# Shaping a minibinder against SecB

Our target was SecB from Halanaerobium, a subunit of the preprotein translocase. The site ran along an exposed strand and extended onto neighbouring strands, loops and helices.

Target sequence: METINFKDSIIELKNVEYKNIGISQDIIDDIEKDKEFSIEMKTEDNYKIQELNENHVTLEYKRKKYFIPESFYEIEIIVTINYNLECEDPDLDEVKEDIDKNKKQLLLPASTQASLLIAQLTNVDTNKIPDFDPPFYKG

The starting binder, 64 residues long, met this site with an N-terminal loop, a strand and a helix.

Starting sequence: QDEEFDFPTTYTAKLNKKKKRAKIEDDDGKVVVEYDANGKKIKDEKPDPSARYLFLLVLRLLNQ

The two are predicted to dock like this:
């Protein structure tokens, strides 16, 4: 599984979006009526290959955190991570396959930064209740 | 090329204001923790950090 060597990662924070949603009066009213209701907290981890050539790979990692029904906040973080490829005459389709097989390892530095930033943002905005996401959720 | 998505990881808080209780369910719909309004665990399972975070966040709704 180590036919392709990804080396010398460089990480860049590309975008941070934070929306303060709050709680709608309709949700508050439902609670006041003694109804049982639910709130879902969703975390989405996505990546794409932003650039791929014989010498270089750029992966774009995105984490989105939000609630259903719309509550509290919505966060989106975009981080890129750049690697040098050390492979003689790489088959780019094979490189894509290796990336998919090793995505957690390759994205770990980016996902770790996203988790730290989310903890900082939620600590400030949710009145000192920080969200300590793991680098990756187990699905 | 926008190819790969992990399925969203979902935690669900189910609230009962009358009983002042919250149940936290994991991605499979299993109740992983249940808390009373004082933050006391009612279930034996140890929550992961995300379950605890969601509970603390919604606890304010139970006490308003």
């Amino acid at each position: 599984m180590e036919t392709i060597n990804f080396k010398d990662s460089i990480i860049e924070l590309k975008n941070v979006e934070y929306k303060n949603i709050g709680i709608s009066q309709d949700i508050i009213d439902d609670i006041e009526k003694d109804k049982e209701f639910s709130i879902e907290m969703k975390t989405e981890d996505n990546y794409k290959i932003q650039e791929l050539n014989e010498n270089h790979v750029t992966l774009e990692y995105k984490r989105k955190k939000y609630f259903i029904p719309e509550s509290f906040y919505e966060i989106e973080i975009i981080v890129t991570i750049n690697y040098n490829l050390e492979c003689e005459d790489p088959d780019l389709d094979e490189v894509k396959e290796d990336i998919d097989k090793n995505k957690k390892q390759l994205l770990l530095p980016a996902s770790t930064q996203a988790s730290l930033l989310i903890a900082q943002l939620t600590n400030v905005d949710t009145n000192k209740i920080p969200d300590f996401d793991p680098p990756f959720y187990k699905g | 090329q926008d190819e790969e998505f992990d399925f969203p990881t979902t935690y669900t808080a189910k609230l009962n204001k009358k009983k002042k209780r919250a149940k936290i369910e994991d991605d499979d719909g299993k109740v992983v923790v249940e808390y009373d309004a004082n933050g006391k665990k009612i279930k034996d399972e140890k929550p992961d950090p995300s379950a605890r975070y969601l509970f603390l966040l919604v606890l304010r709704l139970l006490n308003q």

All structures were computed, and every verdict on binding was a prediction drawn from a modelled interface, with nothing measured. Each variant was built from, and compared with, the best design so far, which we'll call the parent sequence.

## The paired strand and the helix

We began with Gln1Met, Ala13Pro and Leu61Trp, which gave a large predicted loss. The binder could no longer be placed reliably. Its Ala13 had made a backbone hydrogen bond with target Ile39, and Leu61 had rested against target Ile23 and Ile31. Proline lacks an amide hydrogen and tryptophan is bulky, so either might have disturbed the fit.

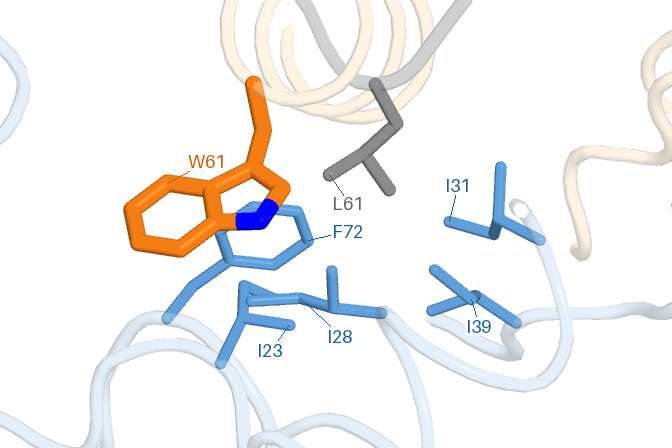
Leu61Trp laid onto the parent's pose, with the old side chain gray, the new one orange, and target residues including Ile23, Ile31 and Phe72 blue. The close-ups each come from a single predicted structure, whose polar contacts are dashed; the discussion ignores those that don't recur across predictions.

Gln1Val, Tyr53Phe and Leu61Ser made a far poorer predicted binder, again without a dependable pose. Phenylalanine lacked the hydroxyl available to binder Tyr53 for its bond to target Tyr73, and serine removed a hydrophobic side chain from the helix. Their effects could not be separated.

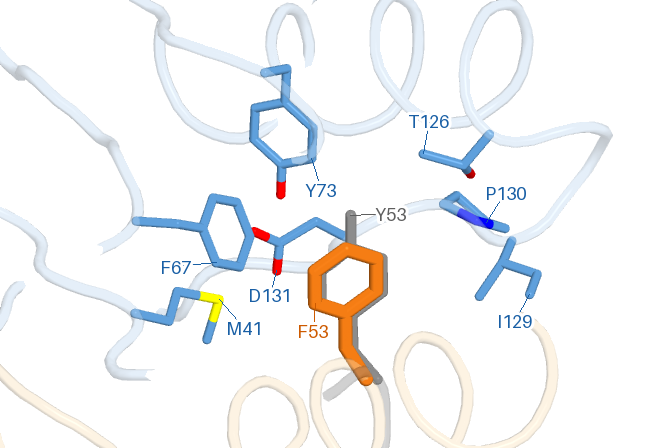
Tyr53Phe among target residues including Met41, Tyr73 and Ile129.

Next came Thr9Phe, Ala13Glu and Leu57Tyr, together expected to hurt badly. With the pose uncertain, we had only the old contacts to go on. Binder Leu57 had nestled against target Phe67, Phe72 and Thr126, where tyrosine may have been too large.

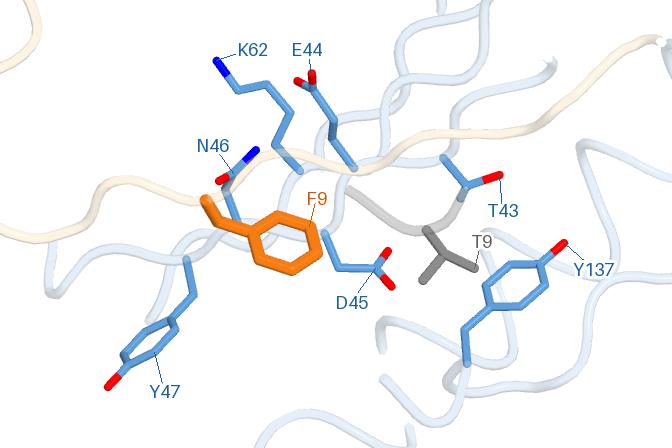
Thr9Phe laid onto the parent's pose, near target Thr43, Glu44 and Tyr137.

Tyr11Arg, Ala13Val and Leu57Met also brought a large predicted loss. Both strand positions kept their backbone bonds, but Arg11 lost tyrosine's contact with target Tyr137, and Met57 traded target Phe67 and Thr126 for Ile129. Poorer packing was a plausible cause.

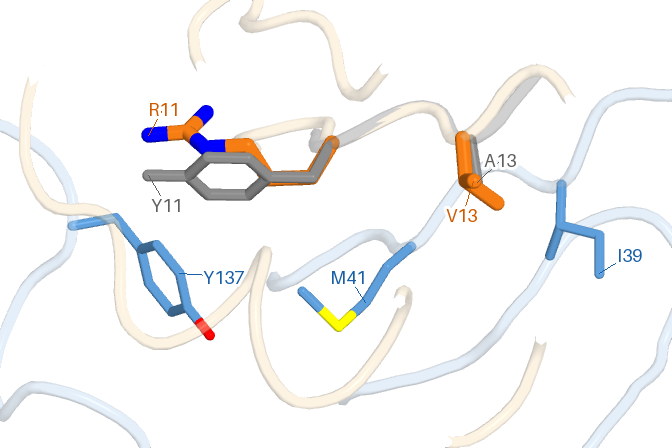
Tyr11Arg and Ala13Val beside target Ile39, Met41 and Tyr137.

## The N-terminal loop and its adjoining strand

With Gln1Tyr and Thr12His, we got a much poorer predicted binder. Where glutamine had only grazed the surface, Tyr1 lay across target Asn46, Tyr47, Lys48 and Lys62 and hydrogen-bonded to Glu60. His12 added a bond to target Glu40. Some contacts vanished, including binder Tyr11's packing against target Met41, but the contacts did not readily explain so large a loss.

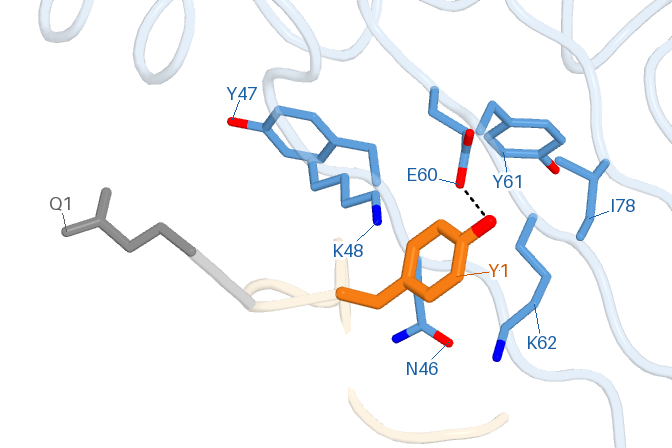
Gln1Tyr near target Asn46, Tyr47, Lys48 and Glu60, with the old binder laid onto the new pose.

Asp6Pro with Thr9Lys produced a predicted gain and became the parent sequence. Lys9 preserved threonine's backbone bond to target Thr43 and its contact with Tyr137. Asp6 had brushed target Asp45, whereas Pro6 had no consistent partner. Both mutations made the binder less negative, which may have suited this acidic target strand.

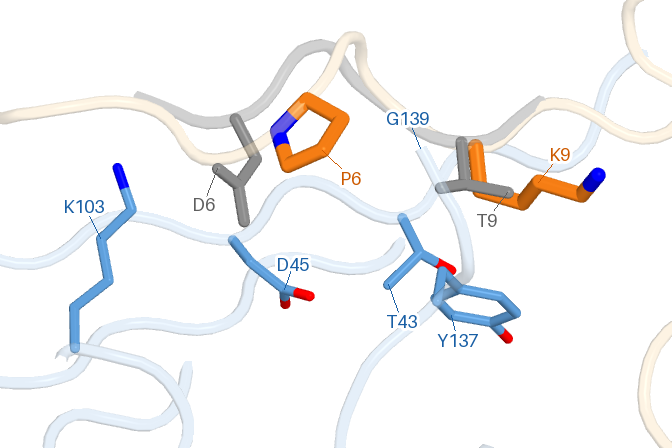
Thr9Lys and Asp6Pro with target residues including Thr43, Asp45 and Tyr137.

## The helix face and the N-terminal loop

Phe7Gly and Arg60Glu left predicted binding about the same, so the parent sequence stayed. Binder position 7 made little contact either way. Glu60 gave up arginine's bonds to the backbone of target Thr126 and Asn127, suggesting that these were dispensable or offset elsewhere.

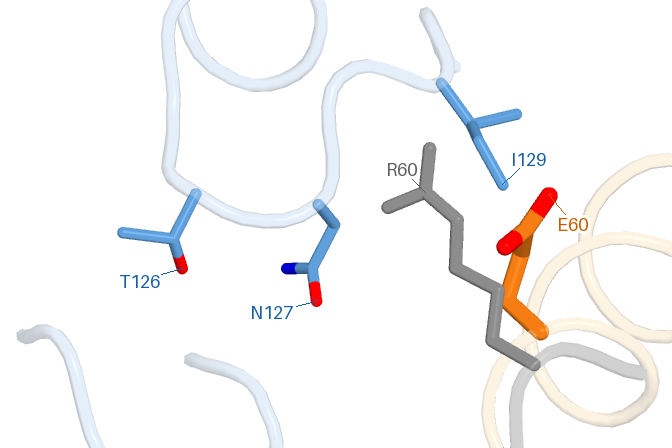
Arg60Glu beside target Thr126, Asn127 and Ile129.

Phe7Gly returned with Pro8Lys and Tyr53His, and this better predicted binder was carried forward. Gly7 now formed a backbone bond with target Asp45, while position 8 remained at the margin. His53 shed tyrosine's packing against target Met41 and Thr122, kept the bond to Tyr73, and added bonds to the backbone of Ile129 and Pro130. Longer strand pairing and a compact polar ring could both have contributed.

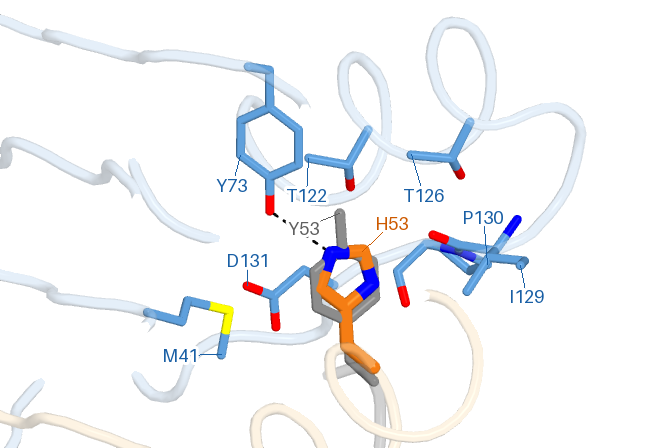
Tyr53His among target residues including Tyr73, Ile129, Pro130 and Asp131.

Asp2Tyr, Pro49Gly and Arg52Phe were together expected to help, and all entered the parent sequence. Asp2 had hardly reached the target, but Tyr2 spread over target Asn46, Tyr47, Lys48 and Lys62 and hydrogen-bonded to Glu60. Gly49 loosened a contact with target Phe132, and position 52 still had no steady partner. Tyrosine seemed the likeliest contributor, although Tyr1 had covered the same patch in a losing variant.

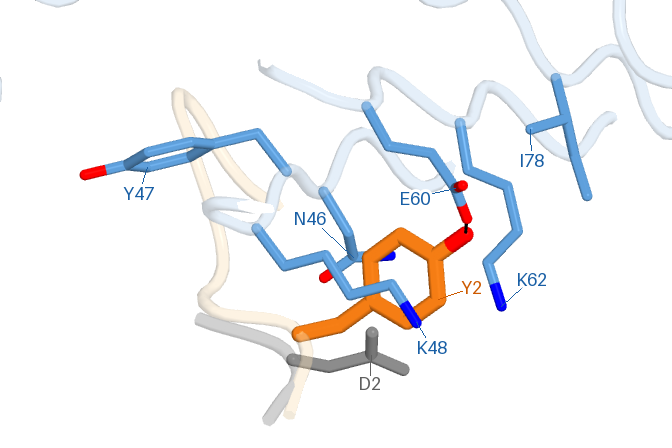
Asp2Tyr with target residues including Tyr47, Lys48, Glu60 and Lys62.

## The loops flanking the strand

A predicted loss followed Tyr2Asn and Lys17Asn. Of tyrosine's partners, Asn2 retained only target Tyr47. Asn17 exchanged a salt bridge with target Glu32 for hydrogen bonds to Asp34 and the Ile31 backbone. The missing ring, the missing charge, or both may have mattered.

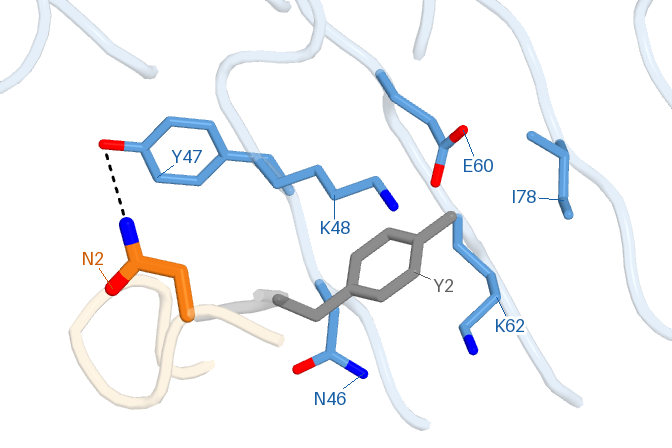
Tyr2Asn with target residues including Asn46, Tyr47 and Glu60.

Pro6Phe, Lys14Met and Leu61Ala yielded a far poorer predicted binder. In the parent sequence, Pro6 now touched target Asp45 and Phe136, and Phe5 sat against target Tyr47, Lys103, Lys104, Leu107 and Phe136. The new Phe6 moved into Phe5's site, so its contacts were probably more an exchange than an addition. Meanwhile, Met14 lost target Glu36, and Ala61 lost most of leucine's packing against target Ile23 and Phe72.

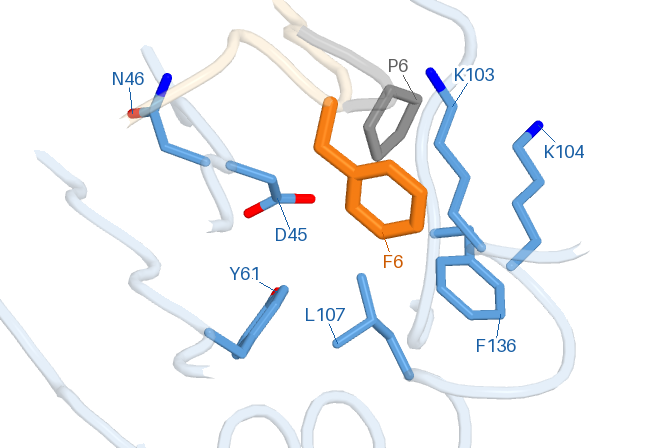
Pro6Phe near target Tyr61, Lys103, Leu107 and Phe136.

## Around target Met41

Asn16Leu and Leu54Arg were expected to hurt. Leu16 forfeited a hydrogen bond to target Asp34. Arg54 left leucine's partner, target Met41, to lie against Phe72 and Tyr73 and form salt bridges with Asp125 and Asp131. Those bridges perhaps failed to repay the cost of drawing a charge out of water.

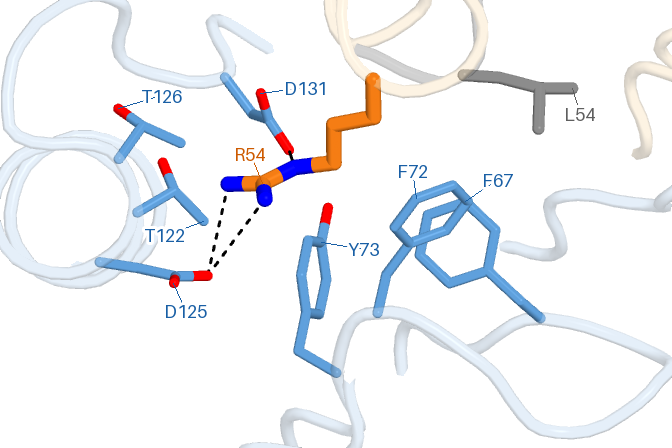
Leu54Arg near target Phe72, Tyr73, Asp125 and Asp131, with the old binder laid onto the new pose.

Combining Tyr11Leu with Arg60Glu gave a predicted loss. Leu11 kept the backbone bond to target Met41 but no longer packed against it, and Glu60 lost steady contact with the target. Because Arg60Glu had appeared in a neutral variant, suspicion fell on Tyr11Leu, though the backgrounds differed.

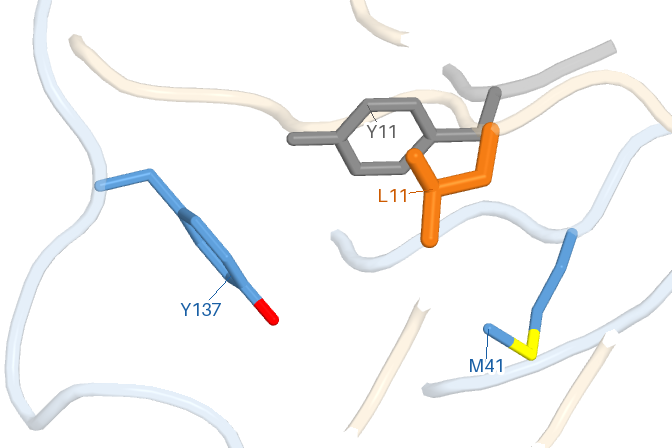
Tyr11Leu beside target Met41 and Tyr137.

Tyr2Asp, His53Tyr and Leu56Met made a poorer predicted binder. Asp2 surrendered the broad packing and the bond to target Glu60. Tyr53 reached target Met41, Thr122 and Thr126 but lacked histidine's bonds to the target backbone, while Met56 touched target Ile129 as leucine had. Either reversion could have been responsible.

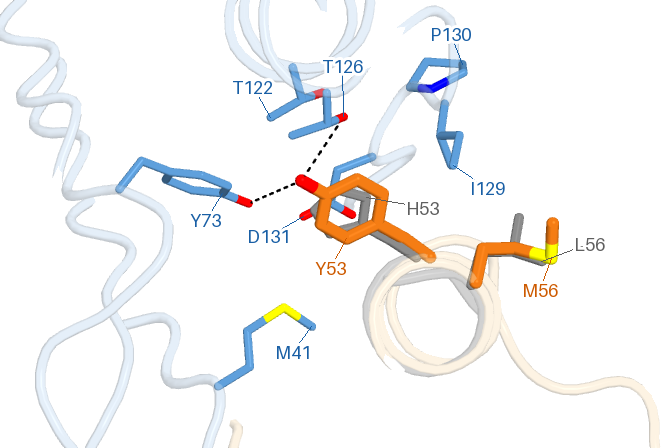
His53Tyr and Leu56Met with target residues including Tyr73, Thr126 and Ile129.

## The helix start and the loops

For Gly7Ser, Lys18Leu and Ser50Thr, the prediction was a loss. Ser7 added a hydrogen bond to target Asp45, but neighbouring binder Pro6 lost its packing. Leu18 let go of target Glu32 and Asp34. Thr50 kept its bonds to target Asp131 and Tyr137 and gained Met41, but dropped the bond to Lys65. Several small costs may have accumulated.

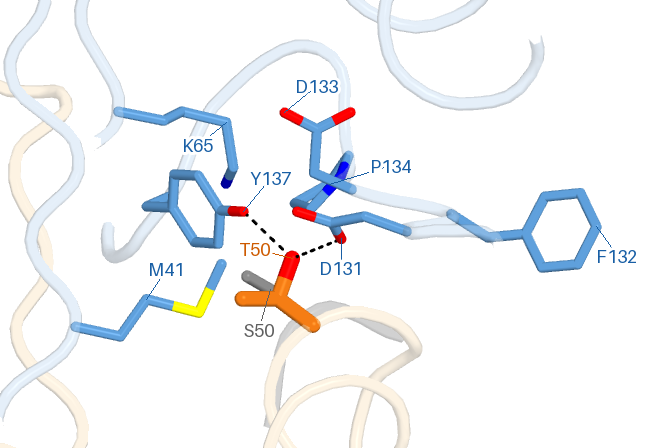
Ser50Thr among target residues including Lys65, Asp131 and Tyr137.

Glu3Lys, Phe5Leu and Leu54Arg were expected to hurt greatly. Lys3 escaped glutamate's like-charge encounter with target Asp100 but lost the salt bridge to Lys103. Leu5 kept much of phenylalanine's site, yet binder Gly7 lost its backbone bond to target Asp45. Arg54 again traded target Met41 for contacts including the two salt bridges. An unsettled loop may have compounded the cost of that charge.

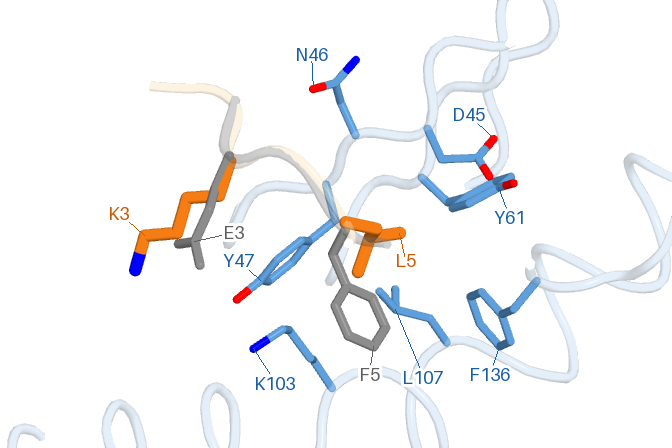
Phe5Leu and Glu3Lys near target Tyr47, Lys103, Leu107 and Phe136.

## The whole interface

The best design was the ninth variant, carrying Asp2Tyr, Asp6Pro, Phe7Gly, Pro8Lys, Thr9Lys, Pro49Gly, Arg52Phe and Tyr53His. It was a far better predicted binder than the start, with a confidently modelled interface.

Final sequence: QYEEFPGKKTYTAKLNKKKKRAKIEDDDGKVVVEYDANGKKIKDEKPDGSAFHLFLLVLRLLNQ

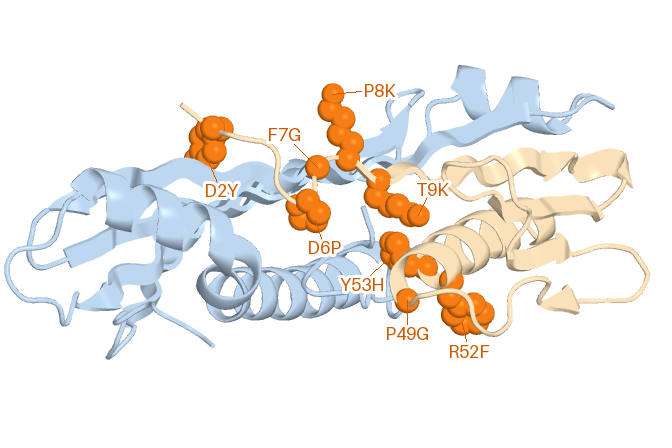
The final complex, with the target pale blue, the binder pale orange, and side chains that differ from the start as orange spheres.

So what did this target want? Mutations always came in groups, so preferences at single positions remained inferences. The predictions favored an extended binder chain pairing its backbone with the target from Phe37 to Tyr47. Along the binder, they favored tyrosine at 2, phenylalanine at 5, proline and glycine at 6 and 7, an aromatic ring at 11 and a small alanine at 13. Lysines at 17 to 19 complemented target Glu32 and Asp34.

On the binder's helix, they favored hydrogen bonding from Ser50 and His53, with leucines at 54, 57 and 61 against a largely hydrophobic surface. They disfavored variants that put arginine at 54, replaced Tyr11, Ala13, Leu57 or Leu61, or added a ring that displaced a well-seated neighbour.